Our target was a DUF551 domain-containing protein. The site on it combined an arginine-rich loop, a hydrophobic patch reaching onto the neighbouring strands, and a stretch rich in proline and lysine near the C-terminus.

Here is the target sequence: MSEWISVKDRLPEVRRIVLAYDAQTNDINFAFRERGSGNFVDCNSDYYLNTITHWMPLPKPPKETNDEQN

The binder was a nanobody, which started as: QVQLQESGGGLVQPGGSLRLSCAASGYTYDIISMNWVRQAPGEGREWVSGILTNYGVRYYADSVKGRFTIARDNVKNTLYLLMDSLKSDDTAVYYCARSDDSIFDPPYFQYWGQGTQVTVSS

Backbone model:
Amino acid sequence: MSEWISVKDRLPEVRRIVLAYDAQTNDINFAFRERGSGNFVDCNSDYYLNTITHWMPLPKPPKETNDEQN
Amino acid sequence: QVQLQESGGGLVQPGGSLRLSCAASGYTYDIISMNWVRQAPGEGREWVSGILTNYGVRYYADSVKGRFTIARDNVKNTLYLLMDSLKSDDTAVYYCARSDDSIFDPPYFQYWGQGTQVTVSS
Repeated sequence: MSEWISVKDRLPEVRRIVLAYDAQTNDINFAFRERGSGNFVDCNSDYYLNTITHWMPLPKPPKETNDEQN
Repeated sequence: QVQLQESGGGLVQPGGSLRLSCAASGYTYDIISMNWVRQAPGEGREWVSGILTNYGVRYYADSVKGRFTIARDNVKNTLYLLMDSLKSDDTAVYYCARSDDSIFDPPYFQYWGQGTQVTVSS
């Protein structure tokens, strides 16, 4: 099960796209940490996301064996 | 397995445009991202652009933002790179690549095409 990871506990690898969460605004963005600075960058706007508190990896696509009805 | 084949490269003047295509045949499970990578002579591989397949998120290297557009056609199983406002330093062999991860570094990509040459010269 994927769960949110606090940036205080660990950071994602640079140049890995993750879901990034800001607990103050409740915003969720696709973001990555850039090389060098390590700052979170929003994939869509290219702006820095300076207040990210949590992140999680992207879920993998579902597999056929997980169908609810079979 | 998946076989990737690029096309659409060629010689173009600065300021010109090209559309690259990457046709895929075969099938792979668990692909997360589809990417364009380029390599100029004597240089390392440079990631150019990618799409997260299940999310439709498109992202670009700073060097190409505003000039290149990535797109895909799921019916034709084809990835595109529309290149506008081409410059001489865009000259490179362009590869398409697929990955089961959202890391956009070329050493992490599993499936690669053969490449198509793009040359920007006056």

Residues are numbered sequentially along each chain, not by an antibody scheme. Every structure and outcome you will meet is a computed prediction, with no binding measurement behind it.

In the starting model, the binder's CDR3 ran along target R15, R16 and I17, pairing backbone with backbone. CDR2 covered target I17, F30 and L58, while CDR1 lay against the target's K60 to K63 stretch. Each design was made from the running best and compared with it.

For N54F, in CDR2, the predicted outcome was a gain of affinity. The asparagine had only grazed target P61, whereas phenylalanine packed against it. Aromatic rings sit well on proline, which probably outweighed a lost contact between binder L52 and target F30. This became the running best.

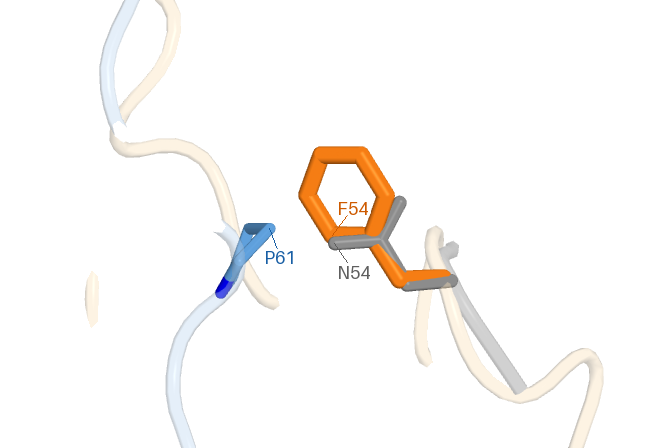
N54F is shown beside target P61, with the old side chain gray, the new one orange and the target blue. These views use one predicted model apiece and draw its polar contacts as dashes; the text counts only contacts that most of the models share.

The I103F variant, in CDR3, was predicted to outperform the running best. Both side chains lay against target E13 and R16, and binder V57 lost touch with target C43, so the contacts alone did not explain the gain. Perhaps a flat ring covered those long side chains better. We carry I103F forward alongside N54F.

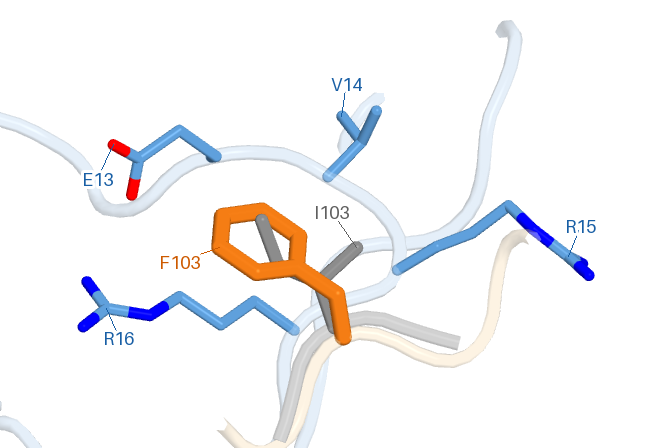
I103F is shown with target E13, V14, R15 and R16.

Upon L52P+S102D, the complex was expected to form far less readily. In CDR2, proline kept target L58 but let go of I17. In CDR3, aspartate lost serine's side-chain hydrogen bond to the I17 backbone and took over the salt bridge to target R16 from binder D101. The pose shifted, and new contacts from binder Y29 and Y55 apparently did not compensate. Either mutation could have been responsible.

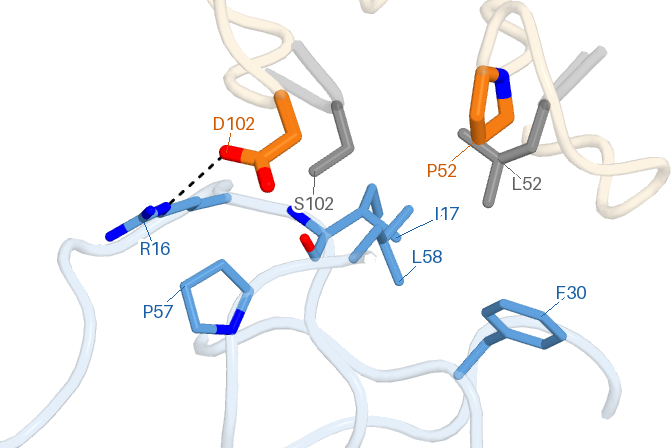
L52P+S102D is shown with target R16, I17, F30, P57 and L58.

After Y55I, predicted binding deteriorated. This CDR2 tyrosine had rested on target F30 and L58 and hydrogen-bonded to the backbone of P59. Isoleucine kept only F30, suggesting that the ring's reach and its hydroxyl were useful here.

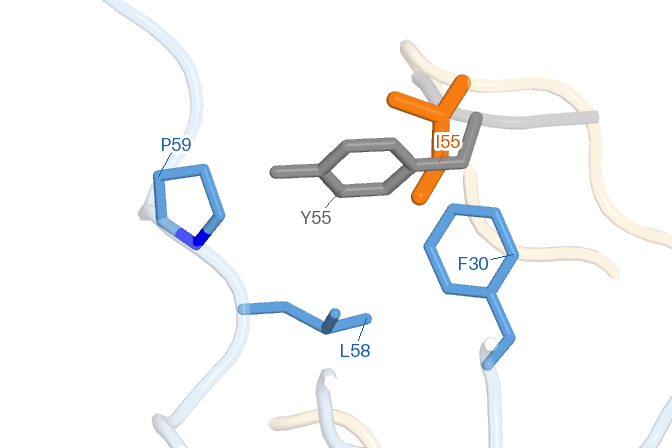
Y55I is shown with target F30, L58 and P59.

In the model, L52R left the binder far worse at binding. Leucine had nestled against target I17 and L58; with arginine, the binder could not be placed reliably. A long, charged side chain was presumably a poor match for that greasy patch.

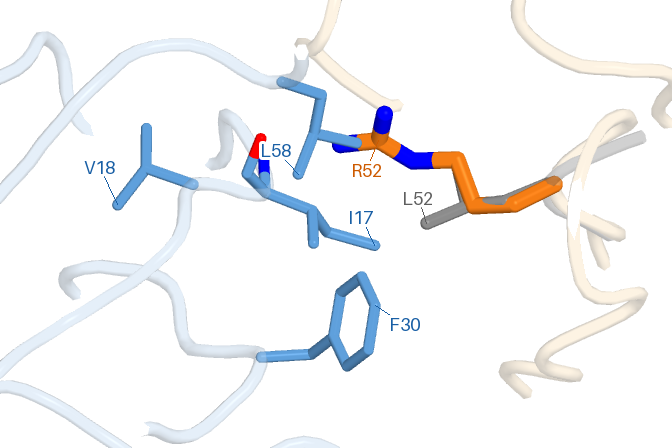
L52R, laid onto the earlier design's pose, is shown with target I17, V18, F30 and L58.

For F104K, in CDR3, the prediction was a large loss of affinity. Phenylalanine had packed against target R15, I17 and F32. Lysine preserved the backbone hydrogen bonds to R15, but lost I17 and brought a positive charge close to that arginine. Repulsion and poorer packing probably both contributed.

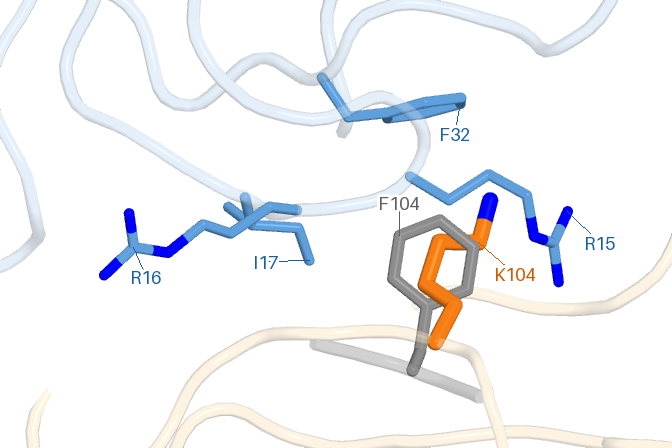
F104K is shown with target R15, R16, I17 and F32.

The F103Y+F104Y variant performed far worse than the running best in the calculation. Binder Y103 gained hydrogen bonds to target E13 and R16, but Y104 lost target F32 and the bond from its own backbone to the R15 side chain. Salt bridges from binder D101 to target R16 and binder D105 to target R35 also vanished. The new hydrogen bonds seemingly came at a price, though we cannot say which hydroxyl was to blame.

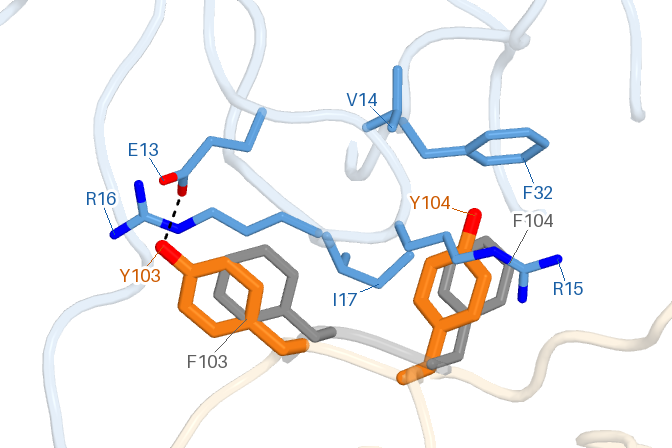
F103Y+F104Y is shown with target E13 through I17 and F32.

With D101E, the complex was predicted to form less readily. The CDR3 aspartate had made a salt bridge with target R16, while glutamate found no lasting partner. The charge was the same, so the extra methylene probably spoiled the geometry.

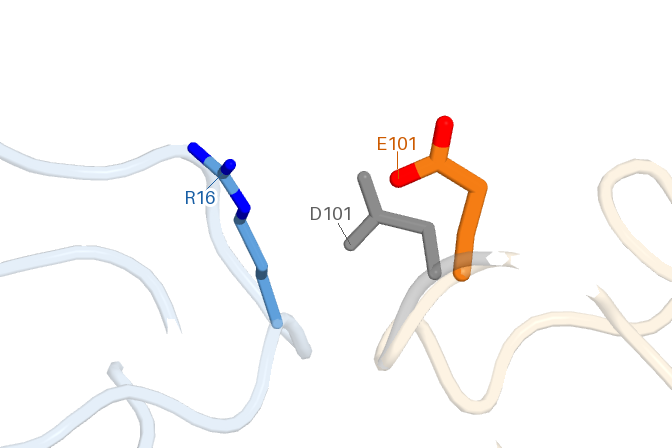
D101E is shown with target R16.

Modelled binding declined after D100K+D105E, both in CDR3. Glutamate at 105 retained the salt bridges to target R15 and R35. Binder D100 had only brushed target K60, and lysine there made no stable contact. The contacts explained little, although swapping an acid for a base near such a positive site may have hurt.

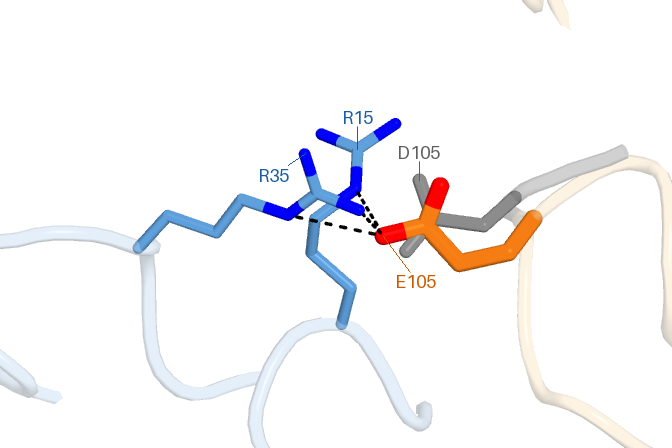
D105E is shown with target R15 and R35.

F103D appeared, in the model, to make the binder much worse at binding. The ring had lain against target E13 and R16, whereas aspartate hardly reached R15 and R16. Even beside arginines, a negative charge seemed no substitute for packing.

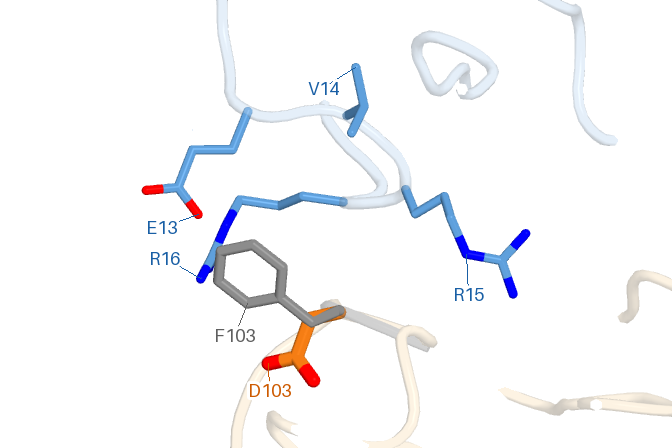
F103D is shown with target E13, V14, R15 and R16.

For S102D+F103E, the computed outcome was a steep drop in affinity. Both acids formed salt bridges with target R16, but binder E103 now put its charge near target E13, where the ring had packed. Binder D102 also lost serine's packing and side-chain hydrogen bond with target I17. Either cost might have outweighed the new bridges.

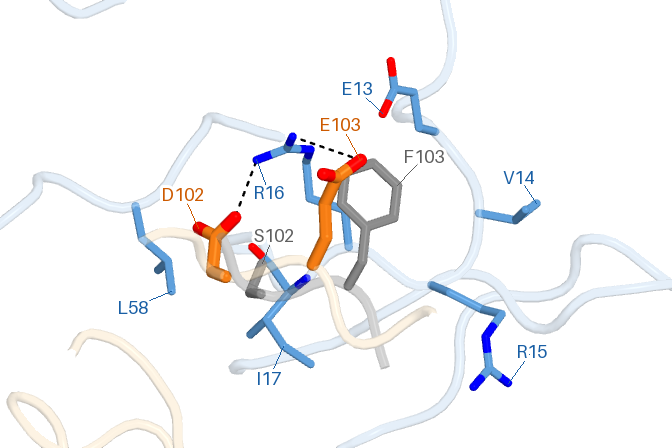
S102D+F103E is shown with target E13 through I17 and L58.

The F104W variant was predicted to fall far short of the running best. Like phenylalanine, tryptophan touched target R15, I17 and F32, but its backbone no longer bonded to the R15 side chain. That was a small change for so large a loss; perhaps the bigger ring crowded the loop.

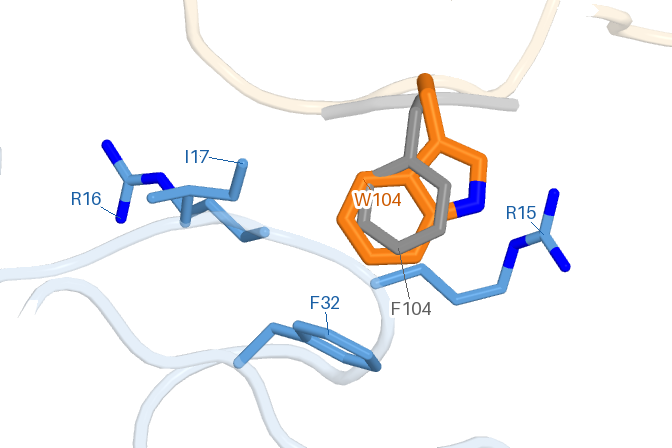
F104W is shown with target R15, R16, I17 and F32.

Upon D30E+F104W, the modelled complex formed far less readily. Binder D30, in CDR1, had leaned on target K63, and binder F104 on target R15, I17 and F32, but the variant gave no trustworthy pose to compare. Tryptophan alone had already been very costly, so this told us little about D30E.

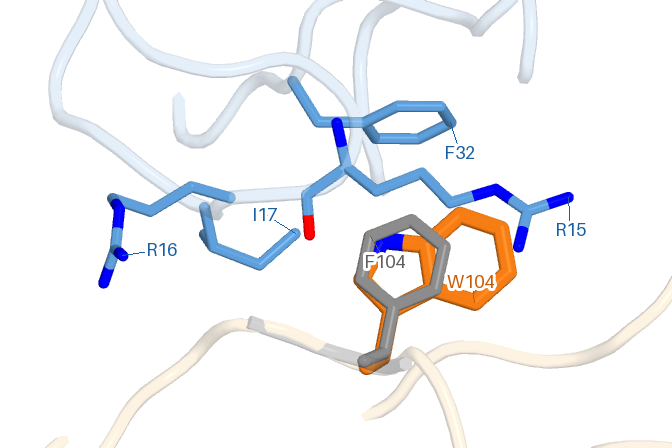
The F104W mutation of this pair is shown with target R15, R16, I17 and F32.

After Y29S, predicted binding remained comparable. The CDR1 tyrosine had rested against target K63, and serine merely skimmed target Q69, so that packing apparently contributed little in this design. The running best kept its tyrosine.

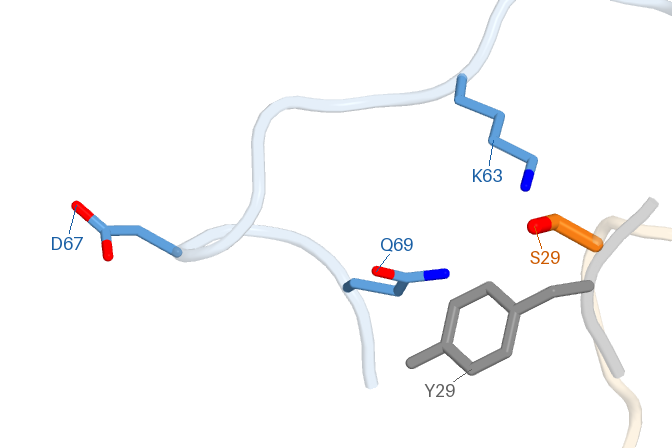
Y29S is shown with target K63, D67 and Q69.

In the model, F104E left a far poorer binder, with no dependable pose. Target R15 might have offered glutamate a partner, but phenylalanine had also covered target I17 and F32. Burying a charge against those hydrophobic residues was probably too expensive.

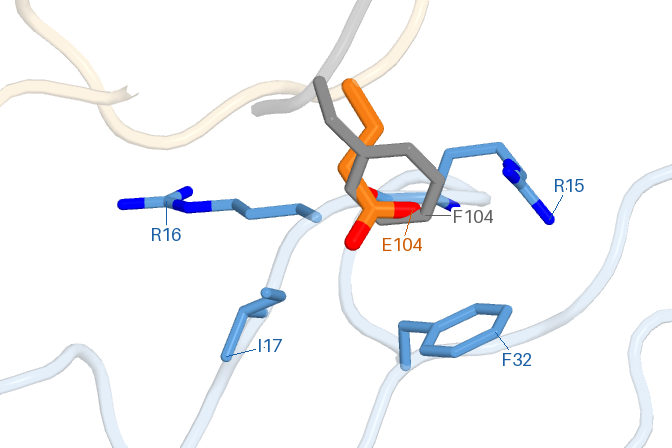
F104E is shown with target R15, R16, I17 and F32.

For D30G+F104I, the predicted outcome was a large gain of affinity. Isoleucine kept the backbone hydrogen bonds to target R15 and the packing against R15, I17 and F32. Glycine gave up target K63 and scarcely touched P61, but binder Y29 now packed against P61 and hydrogen-bonded to its backbone. Binder V57 regained target C43, while binder D105 lost its salt bridge to R15. Glycine may have let CDR1 settle, or a compact hydrophobe may have fitted better at 104; neither was tested alone. Both entered the running best.

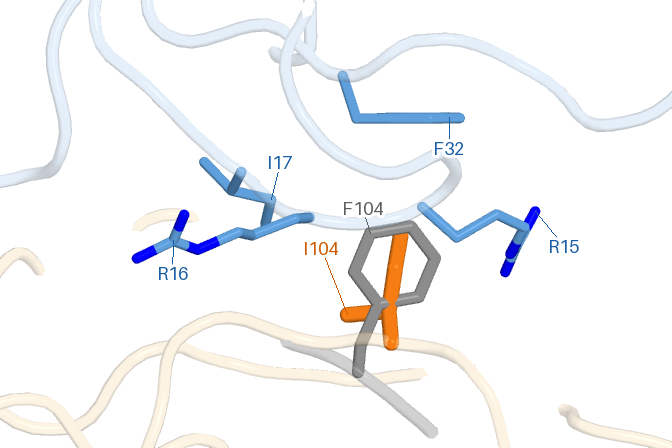
F104I is shown with target R15, R16, I17 and F32.

The F54N+F103I variant was computed to perform far worse than that running best. With these starting residues restored, binder N54 hardly met target P61, and binder I103 traded packing against target E13 and R16 for glancing contacts along the loop. That agreed with the earlier benefit of each phenylalanine on its own, and both stayed.

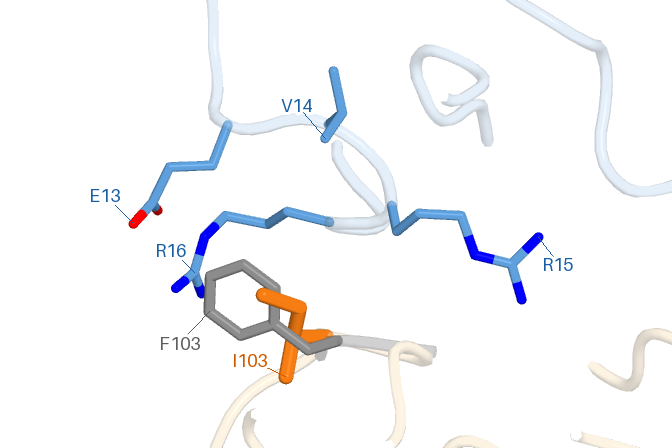
F103I is shown with target E13, V14, R15 and R16.

So the best design overall was D30G+N54F+I103F+F104I. It was predicted to bind far better than the start, and its interface was modelled with confidence.

Here is its sequence: QVQLQESGGGLVQPGGSLRLSCAASGYTYGIISMNWVRQAPGEGREWVSGILTFYGVRYYADSVKGRFTIARDNVKNTLYLLMDSLKSDDTAVYYCARSDDSFIDPPYFQYWGQGTQVTVSS

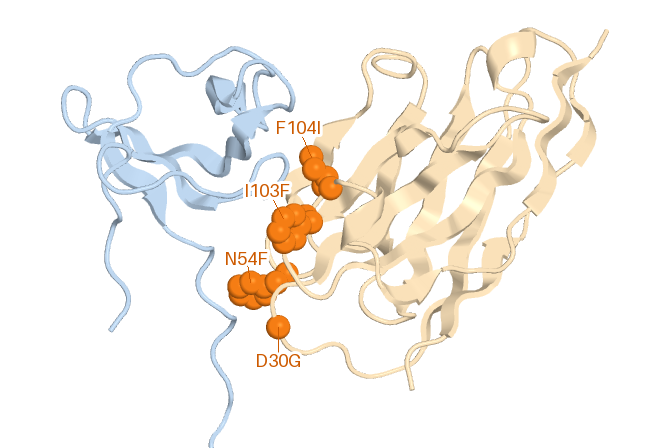
The whole final complex is shown with the target pale blue, the binder pale orange and the side chains that differ from the start as orange spheres.

What, then, did this target want from a binder? The predictions favored a CDR3 whose backbone paired with target R15 and I17. Within that loop, they favored serine at 102, bonding to the I17 backbone; phenylalanine at 103, lying across target E13 and R16; and a moderately sized hydrophobe at 104, against target R15, I17 and F32. In the best design that was isoleucine, accompanied by glycine at 30. Aspartates at binder 101 and 105 flanked this segment, pairing with target R16 and R35.

In CDR2, the predictions favored leucine at 52 against target I17, phenylalanine at 54 on target P61, and tyrosine at 55 spanning target F30, L58 and the P59 backbone. Binder Y59 and K65 also engaged target D46, though neither was varied, while binder position 29 tolerated serine in the one setting tested.

The things to avoid, by these predictions, were a charge or an oversized ring at 104, an acid at 103, arginine at 52, a shorter aliphatic residue at 55 and a longer acid at 101. Proline at 52, aspartate at 102 and tyrosines at 103 and 104 were suspect too, though seen only in pairs. For all its arginines, this site did not reward added acids in the models, which favored well-fitted hydrophobic side chains around intact backbone hydrogen bonds.